# An antibody Fv against a Lancefieldella phage protein

Our target was a phage protein from Lancefieldella, or possibly one domain of it. The site was largely helical, with hydrophobic side chains lying beside acidic ones and loop residues at the edges. Everything said here about structures and binding was computed, with nothing measured.

The target sequence: MADFTFEVDGTTYELLYAEKRVEMAETAMGNKSIISVFTAQPTLRETKTIFAYGIRESGQSAWVNPTQAIELAGKYLQEHGYAQMIEAVSDSLMKDCGFLFR

The starting Fv: VH: EVQLVESGPALVKPTQTLTLTCSFSGFSLSSYGVGFSWIRQPPGKALEWLALIIDYDDDEYITYSSSLKTRLTISKDTSKSQVVLTMTNMDPVDTATYYCARLKQLLYALSNFFDLWGRGTLVTVSS VL: QPVLTQPPSASGTPGQRVTISCSGSSSNSGGSVVSWYQQVPGTAPKLLIYGDILRPSGVPDRFSGSKSATSASLAISGLQSEDEADYYCAARESSDSFGQVFGGGTKLTVL

Predicted starting complex, target first:
């Protein structure tokens, strides 16, 4: 299925929520359930964290490191706005982790 | 181009059954959180939601307006890219513009909203 | 069944800020999150706001949504003559149903 992608400084990134990345995002949010957080109107910080832990450079197998990922999430937010960030996270979580929301 | 187009009769006699078809194009149904709804608006009056059909998880859900549910049937044929509404026992008070709208559901706050609307089709119920 | 109450009319002059309220049932979690629609006379409704506060691409940022414990609001700043339209809020009928309910609508007049 076509994945969500975006560009920063000429580099293309995608969102992909592998199970381990979801766990890492939950830890980064203070051990909060990603399901509970996102379905209950998450804070800006929570939304950026969830977005960041899904970022991978297109065509690469390695994940973007957390510091760089947060910076990329911030740049995406500034360029595209919060509504687009929310939709991207929602769509990607449904695609990759639909079983968590049943 | 992403669009919804309503089609059906412009004139229906009292007691007849109305059948409306919404043809959709330009977007995929493979994503979660996409559904369709019928909404009507009598001339000069408020919008009234009628029915929806949505894929959620691996199941299809259908919901009707409680006041009209005995008269309504909604179905979807993905192979034809169509959603069909049937409304039985039409009455002059059912004269309205009938809209097809795409229902979007986001995990964010479990929000639902109609992000794409057809132009609407006026149905007049008169002898 | 939840009822969404809107004032039947609102008015303002160009450049002003106008607020339209939407109050209703808060007993169902599905009924608390609101979307807003603009309907220019003779046209189909258009989405302005969803998820209480989110603005879709293409909607001017002078439209904004907000939520309190008891109601949702649509604010239009820098009012323009083209904003003269009917405005509807909508919400989910209940947490156990995908059913929807619309408010009665607010006719906005730009003086």
């Amino acid at each position: 299925m076509a994945d969500f992608t975006f560009e920063v400084d000429g580099t293309t990134y995608e969102l992909l929520y592998a199970e381990k990345r979801v766990e890492m995002a939950e830890t980064a949010m203070g051990n909060k359930s990603i399901i509970s957080v996102f379905t209950a109107q998450p804070t800006l910080r929570e939304t950026k964290t969830i977005f960041a832990y899904g970022i991978r450079e297109s065509g690469q197998s390695a994940w973007v490191n957390p510091t760089q990922a947060i910076e990329l999430a911030g740049k995406y937010l500034q360029e595209h706005g919060y509504a687009q960030m929310i939709e991207a996270v929602s769509d990607s979580l449904m695609k990759d982790c639909g079983f968590l929301f049943r | 181009e992403v669009q919804l187009v309503e089609s059906g009769p412009a004139l229906v006699k009292p007691t007849q059954t109305l059948t409306l078809t919404c043809s959709f194009s330009g977007f995929s149904l493979s994503s979660y959180g996409v559904g369709f709804s019928w909404i009507r608006q009598p001339p000069g009056k408020a919008l009234e939601w009628l029915a929806l059909i949505i894929d959620y998880d691996d199941d299809e859900y259908i919901t009707y307006s409680s006041s009209l549910k005995t008269r309504l049937t909604i179905s979807k044929d993905t192979s034809k890219s169509q959603v069909v509404l049937t409304m039985t026992n039409m009455d002059p008070v059912d004269t309205a513009t009938y809209y097809c709208a795409r229902l979007k559901q986001l995990l964010y706050a479990l929000s639902n909203f109609f992000d794409l609307w057809g132009r609407g089709t006026l149905v007049t119920v008169s002898s | 069944q939840p009822v969404l109450t809107q004032p039947p009319s609102a008015s303002g002059t160009p450049g002003q800020r106008v607020t339209i309220s939407c109050s209703g049932s808060s007993s169902n979690s599905g009924g608390s999150v609101v979307s807003w629609y603009q309907q220019v006379p003779g046209t189909a409704p258009k989405l302005l706001i969803y998820g209480d506060i989110l603005r879709p691409s293409g909607v001017p940022d002078r439209f904004s949504g907000s939520k309190s414990a008891t109601s949702a609001s649509l604010a239009i700043s820098g009012l323009q003559s083209e904003d003269e339209a009917d405005y509807y809020c909508a919400a989910r009928e209940s947490s156990d149903s995908f059913g929807q309910v619309f408010g009665g609508g607010t006719k906005l007049t730009v003086l």

Binder residues carry HC or LC, for heavy or light chain, and are numbered sequentially along each chain; residues without a prefix are the target's. Each round added mutations to the baseline, the best design up to then.

## The CDR-H3 loop and its neighbours

We began with HC L107Y and LC D52Q. The leucine lay among F38, L93, M94 and F101, with a backbone hydrogen bond to S90; the aspartate hydrogen-bonded to Q41. What the pair produced was much weaker predicted binding. No reliable pose emerged, and tyrosine may have been too bulky for that hydrophobic pocket.

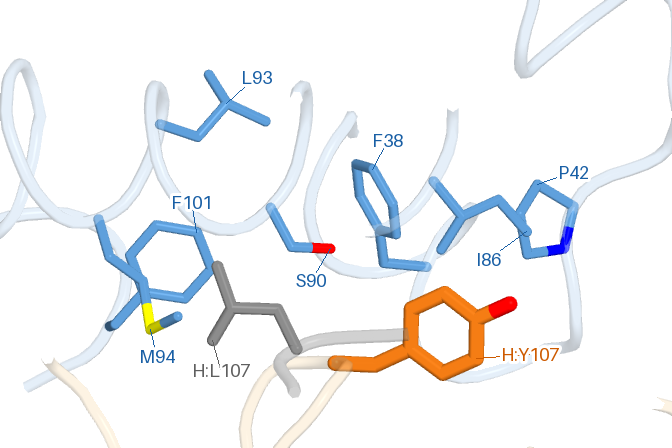
HC L107Y near F38, L93, M94 and F101, with the old side chain gray, the new one orange and target residues blue. The close-ups each come from a single predicted structure, whose polar contacts are dashed; some don't hold up in repeat predictions, and the text doesn't count them.

Round 2 combined HC Y108Q with LC G51Q. The tyrosine rested against F38, Q41, P42 and I86, while the glycine grazed Q41. The computed verdict was impairment. The pose became uncertain, perhaps because glutamine could not replace the ring's broad nonpolar face.

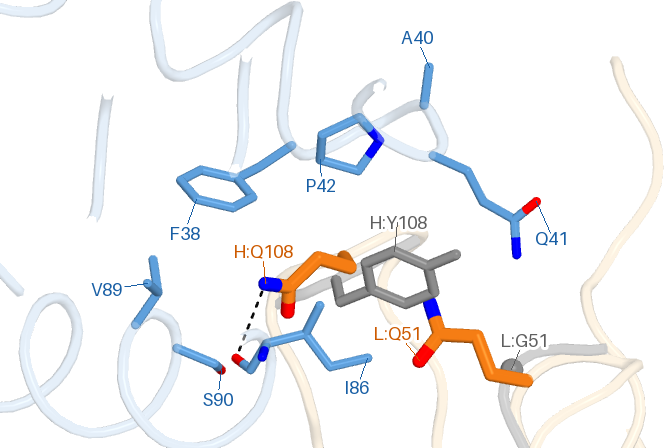
HC Y108Q and LC G51Q near F38, Q41, P42 and I86.

Round 3 brought HC D57N and HC A109R. The aspartate formed a salt bridge with R102; the alanine touched Q41 and bonded backbone to backbone with F38. Affinity was estimated to be higher, and this became the baseline. HC N57 now hydrogen-bonded to the F101 backbone, while HC R109 kept the F38 bond and lay along both A40 and Q41. That extra reach may have outweighed losing the salt bridge and the contacts of HC Y108 and LC D52 with Q41.

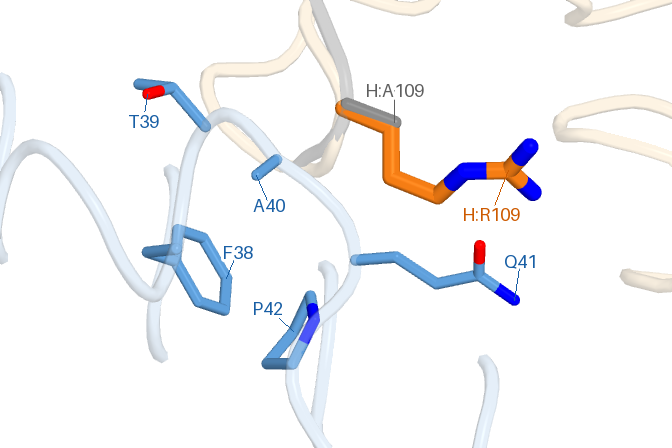
HC A109R beside F38, A40 and Q41.

## The flanks and the centre of the site

Round 4 tried HC Y32R and LC L54D, where the tyrosine had leaned on M94 and the leucine on A83 and I86. What came out was far weaker modelled binding. No pose could be trusted; a charge against A83 and I86 was one plausible cost.

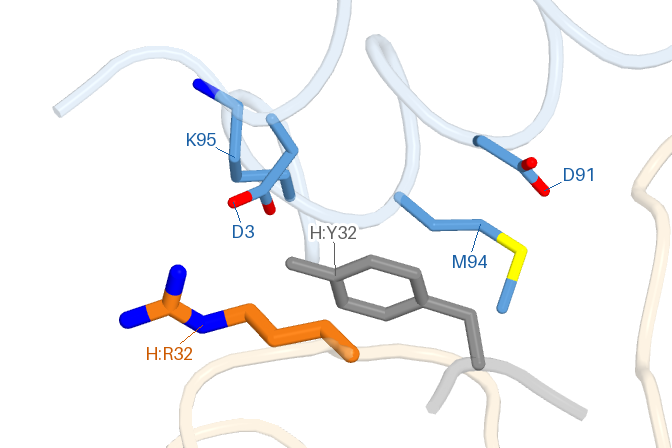
HC Y32R near D91, M94 and K95.

Round 5 paired HC D58Q, at a position without lasting contact, with HC L107N, in the pocket between F38 and F101. The predicted verdict was severe impairment. The model found no convincing placement, and a polar amide probably suited those hydrophobic walls poorly.

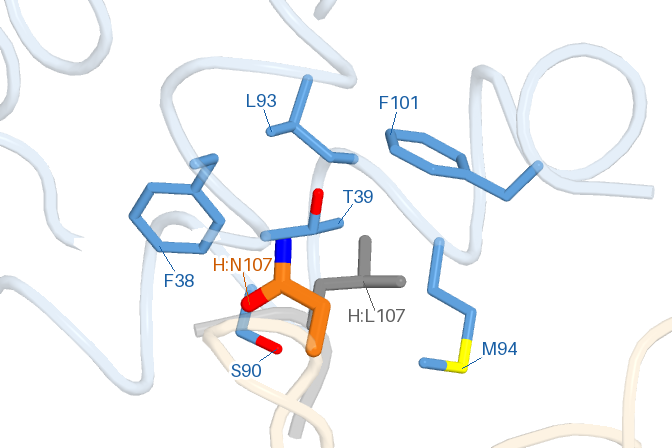
HC L107N laid onto the earlier design's pose, near F38, L93, M94 and F101.

In round 6, HC Y108I replaced the ring against F38, P42 and I86, and LC Y50K replaced a framework tyrosine that touched and hydrogen-bonded to E87. Estimated affinity fell far below the baseline's. The pose was unresolved, so the possible attraction between lysine and E87 apparently did not compensate for losing both rings.

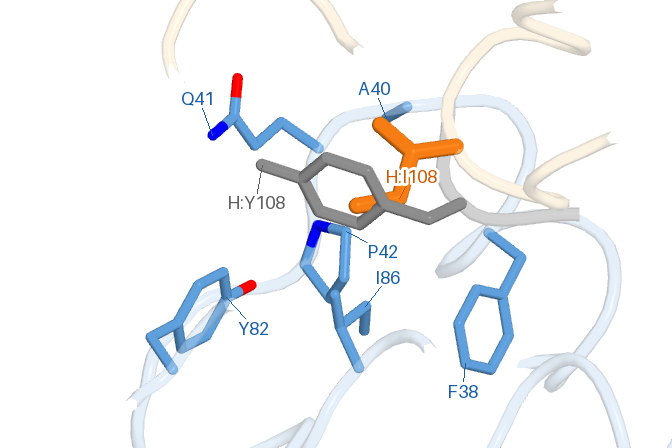
HC Y108I near F38, P42 and I86.

Round 7 made HC L106Q, whose leucine lay across E87 and S90, and HC Y108F, again beside F38, P42 and I86. The mutations produced much weaker predicted binding. With no dependable pose, we could not tell whether the leucine or the tyrosine's hydroxyl was missed more.

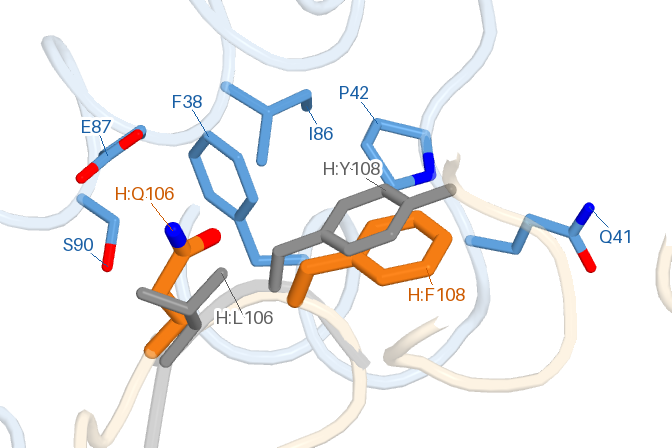
HC Y108F and HC L106Q near F38, P42, I86, E87 and S90.

Round 8 returned to the residues touching M94 and the A83–I86 patch, with HC Y32W and LC L54R. The computed verdict was heavy impairment. The placement was doubtful; both replacements were larger, so crowding was possible, as was a mismatch between arginine and the nonpolar patch.

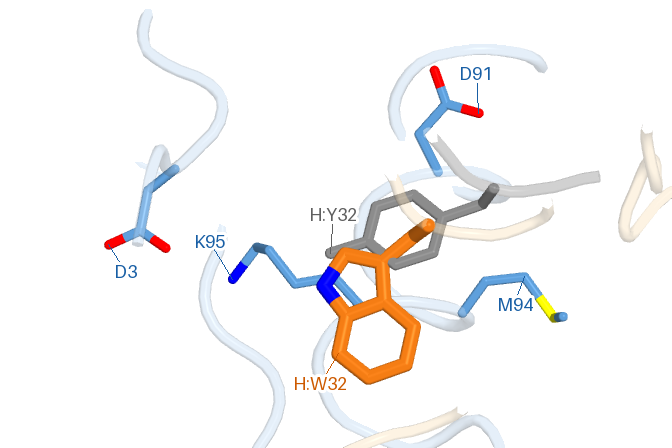
HC Y32W near D91, M94 and K95.

Round 9 combined HC Y32F at the M94 contact, HC D58N with no steady partner, and HC Y108W against F38, P42 and I86. Affinity was estimated to be far lower. No clear pose remained to explain why, but keeping both rings aromatic had not been enough.

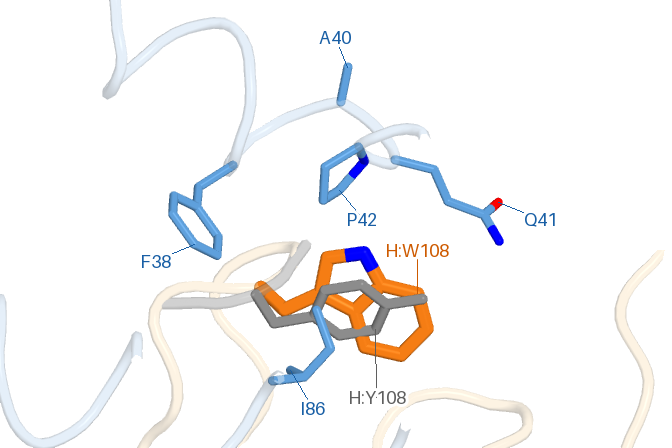
HC Y108W near F38, P42 and I86.

## The acidic patch and the hydrophobic core

Round 10 introduced HC D59K and HC K104R. Neither old residue held a steady contact in this baseline, although the lysine had paired with D91 in the starting design. The result was tighter predicted binding, and both were carried forward. HC R104 formed a salt bridge with D91, while HC K59 still had no regular partner. HC Y56 also gained contact with M94, and HC N57 with F101. Arginine's longer reach and broad charged head probably helped, though its effect was not isolated.

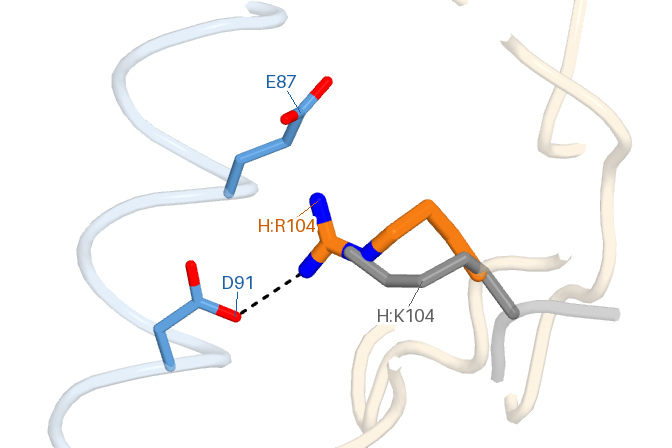
HC K104R beside E87 and D91.

Round 11 made HC R104Y, at that salt bridge, and HC Y108R, beside F38, P42 and I86. The modelled verdict was severe impairment. No credible pose survived, plausibly because a charge had left the acidic patch and another had arrived at a nonpolar one.

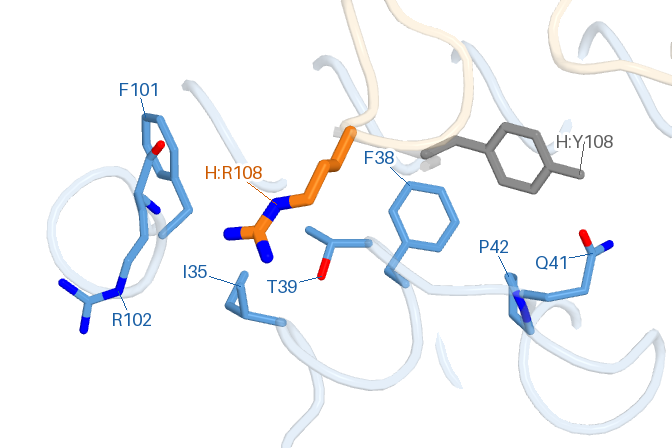
HC Y108R laid onto the earlier design's pose, near F38, Q41 and P42.

Round 12 tested HC Y56Q, which replaced a ring touching M94, and HC L107A, whose leucine now met F38, T39, L93, M94 and F101. Estimated affinity was far below the baseline's. The glutamine still touched M94, and the alanine reached F38, S90, M94 and F101 but not T39 or L93. The backbone bond to S90 passed to HC Y108, and contacts with F101, T39 and Y82 were lost elsewhere. An underfilled pocket seemed the likely problem.

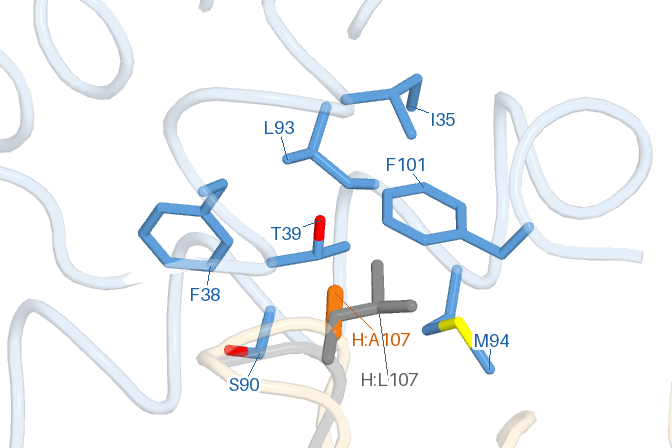
HC L107A among F38, S90, L93, M94 and F101.

Round 13 combined HC Y108L, against F38, P42 and I86, with LC L54I, against Y82, A83 and I86, and LC R55Y, where arginine brushed A83. These produced much weaker computed binding. The pose was uncertain, hinting that shape mattered as well as hydrophobicity.

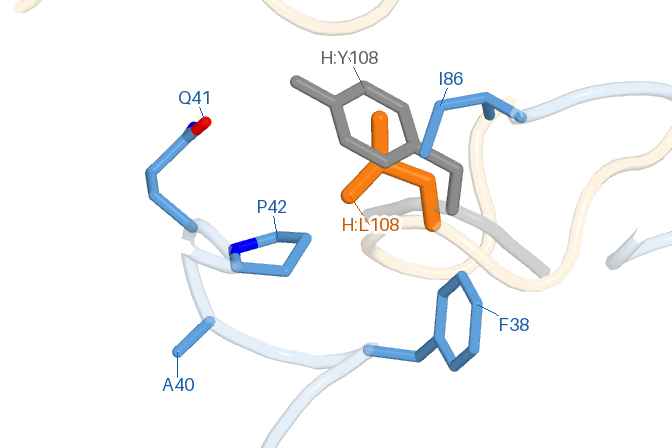
HC Y108L near F38, P42 and I86.

Round 14 placed HC Y108K at the same F38, P42 and I86 surface, alongside HC F113Y, which had no stable contact. The predicted verdict was again major impairment. The Fv could not be placed reliably, and flexible, charged lysine was probably a poor substitute for the ring.

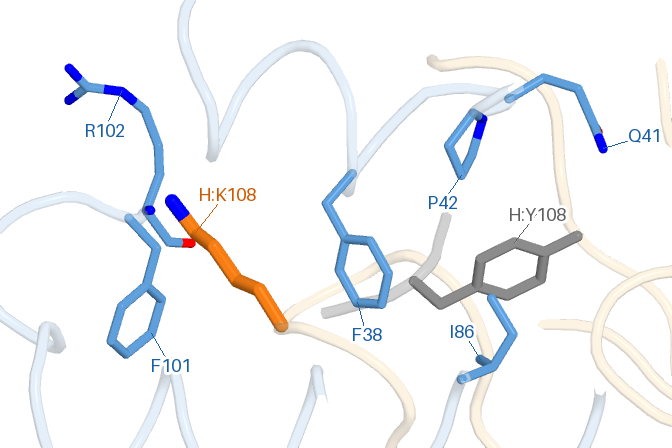
HC Y108K laid onto the earlier design's pose, near F38, P42 and I86.

## Around M94 and E87

Round 15 paired HC Y32N with LC Y50L. The first tyrosine now touched D91 and M94, and the second still hydrogen-bonded to E87. Affinity was estimated to be lower than the baseline's. HC N32 touched M94 and bonded to its backbone, but LC L50 only skimmed E87, and HC Y56 lost M94. The missing hydrogen bond to E87 may have outweighed the new one.

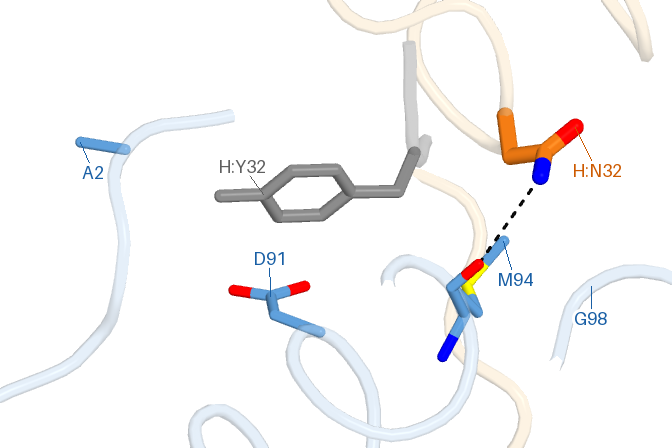
HC Y32N near D91 and M94.

Round 16 made HC Y32S, removing the ring against D91 and M94, together with HC Q105F and LC V33P, both at positions without steady contacts. What they produced was much tighter predicted binding, and they entered the baseline. HC F105 settled against M94, which HC S32 only grazed, and LC P33 had no lasting contact. HC Y56 gained a hydrogen bond to the F101 backbone, HC N57 shifted from F101 to R102, and HC R109 lost a backbone bond to T39. Phenylalanine suits methionine's nonpolar side chain, and serine may have made room for it, though the contributions could not be separated.

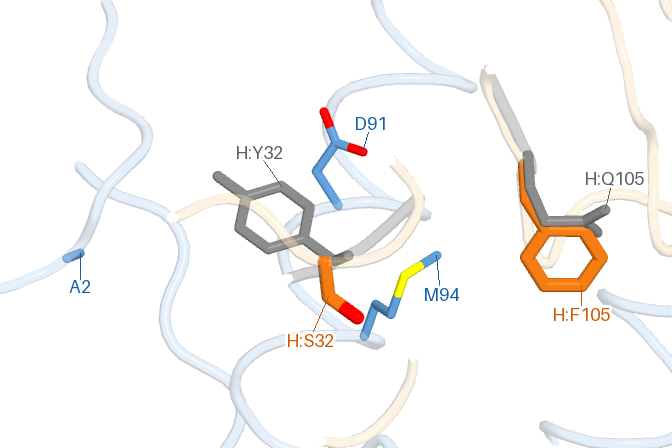
HC Y32S and HC Q105F beside D91 and M94.

Round 17 tried HC F105V, HC L110T and LC Y50V, whose old residues met M94, T39 and E87 respectively. The computed verdict was severe impairment. HC V105 and HC T110 scarcely reached their partners, and LC V50 lost hold of E87. HC Y56 lost its F101 bond and HC N57 swung back from R102 to F101, while HC R109 regained its T39 bond. The shorter side chains probably left gaps across the interface.

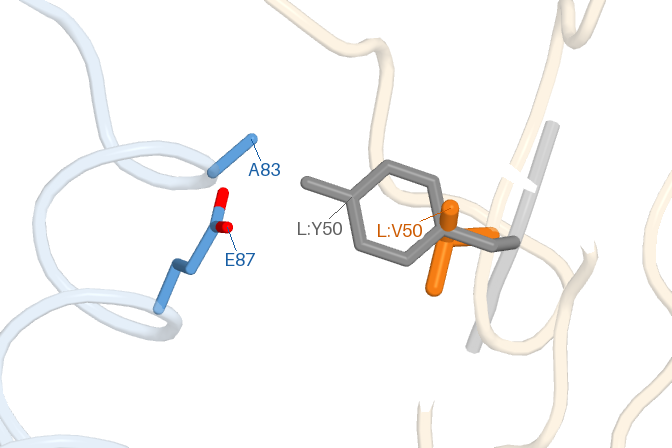
LC Y50V near A83 and E87.

## What the target wants from a binder

The best design was that of round 16, with a confidently modelled interface and much stronger predicted binding than the start. It carried HC Y32S, D57N, D59K, K104R, Q105F and A109R, plus LC V33P.

Its sequence: VH: EVQLVESGPALVKPTQTLTLTCSFSGFSLSSSGVGFSWIRQPPGKALEWLALIIDYNDKEYITYSSSLKTRLTISKDTSKSQVVLTMTNMDPVDTATYYCARLRFLLYRLSNFFDLWGRGTLVTVSS VL: QPVLTQPPSASGTPGQRVTISCSGSSSNSGGSPVSWYQQVPGTAPKLLIYGDILRPSGVPDRFSGSKSATSASLAISGLQSEDEADYYCAARESSDSFGQVFGGGTKLTVL

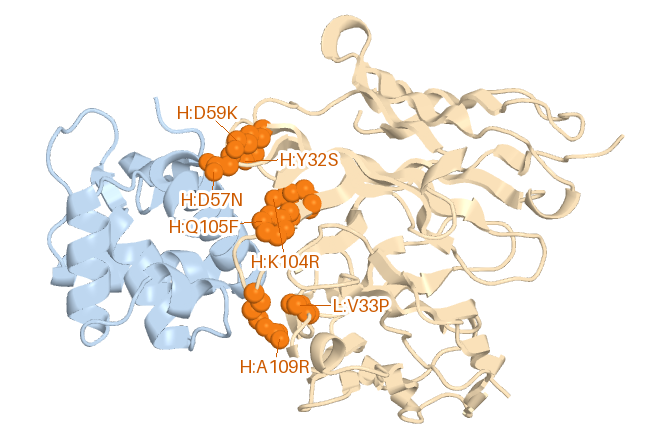
The final complex, with the target pale blue, the binder pale orange and side chains that differ from the start as orange spheres.

Because mutations always came in groups, each preference is an inference. The predictions favor an interface carried by CDR-H3, with HC L107 filling the pocket of F38, L93, M94 and F101, and HC Y108 covering F38, P42 and I86. Every variant that replaced either fared worse. Around them, they favor arginine at HC 104 for salt bridges to E87 and D91, and an aromatic HC 105 on M94 alongside a small HC 32. The best design also kept leucines at HC 106 and 110, against E87 and S90 and against T39, while HC R109 followed A40 and Q41 and bonded through its backbone to F38.

At the edges, the predictions favor tyrosine at LC 50 to hydrogen-bond with E87, and leucine at LC 54 against Y82, A83 and I86. HC Y56 at the F101 backbone, HC N57 at R102 and LC S57 at Q84 completed the modelled interface. They argue against putting charged or polar groups on the hydrophobic patches, shortening the side chains that cover them, or assuming that a similar residue will fit equally well.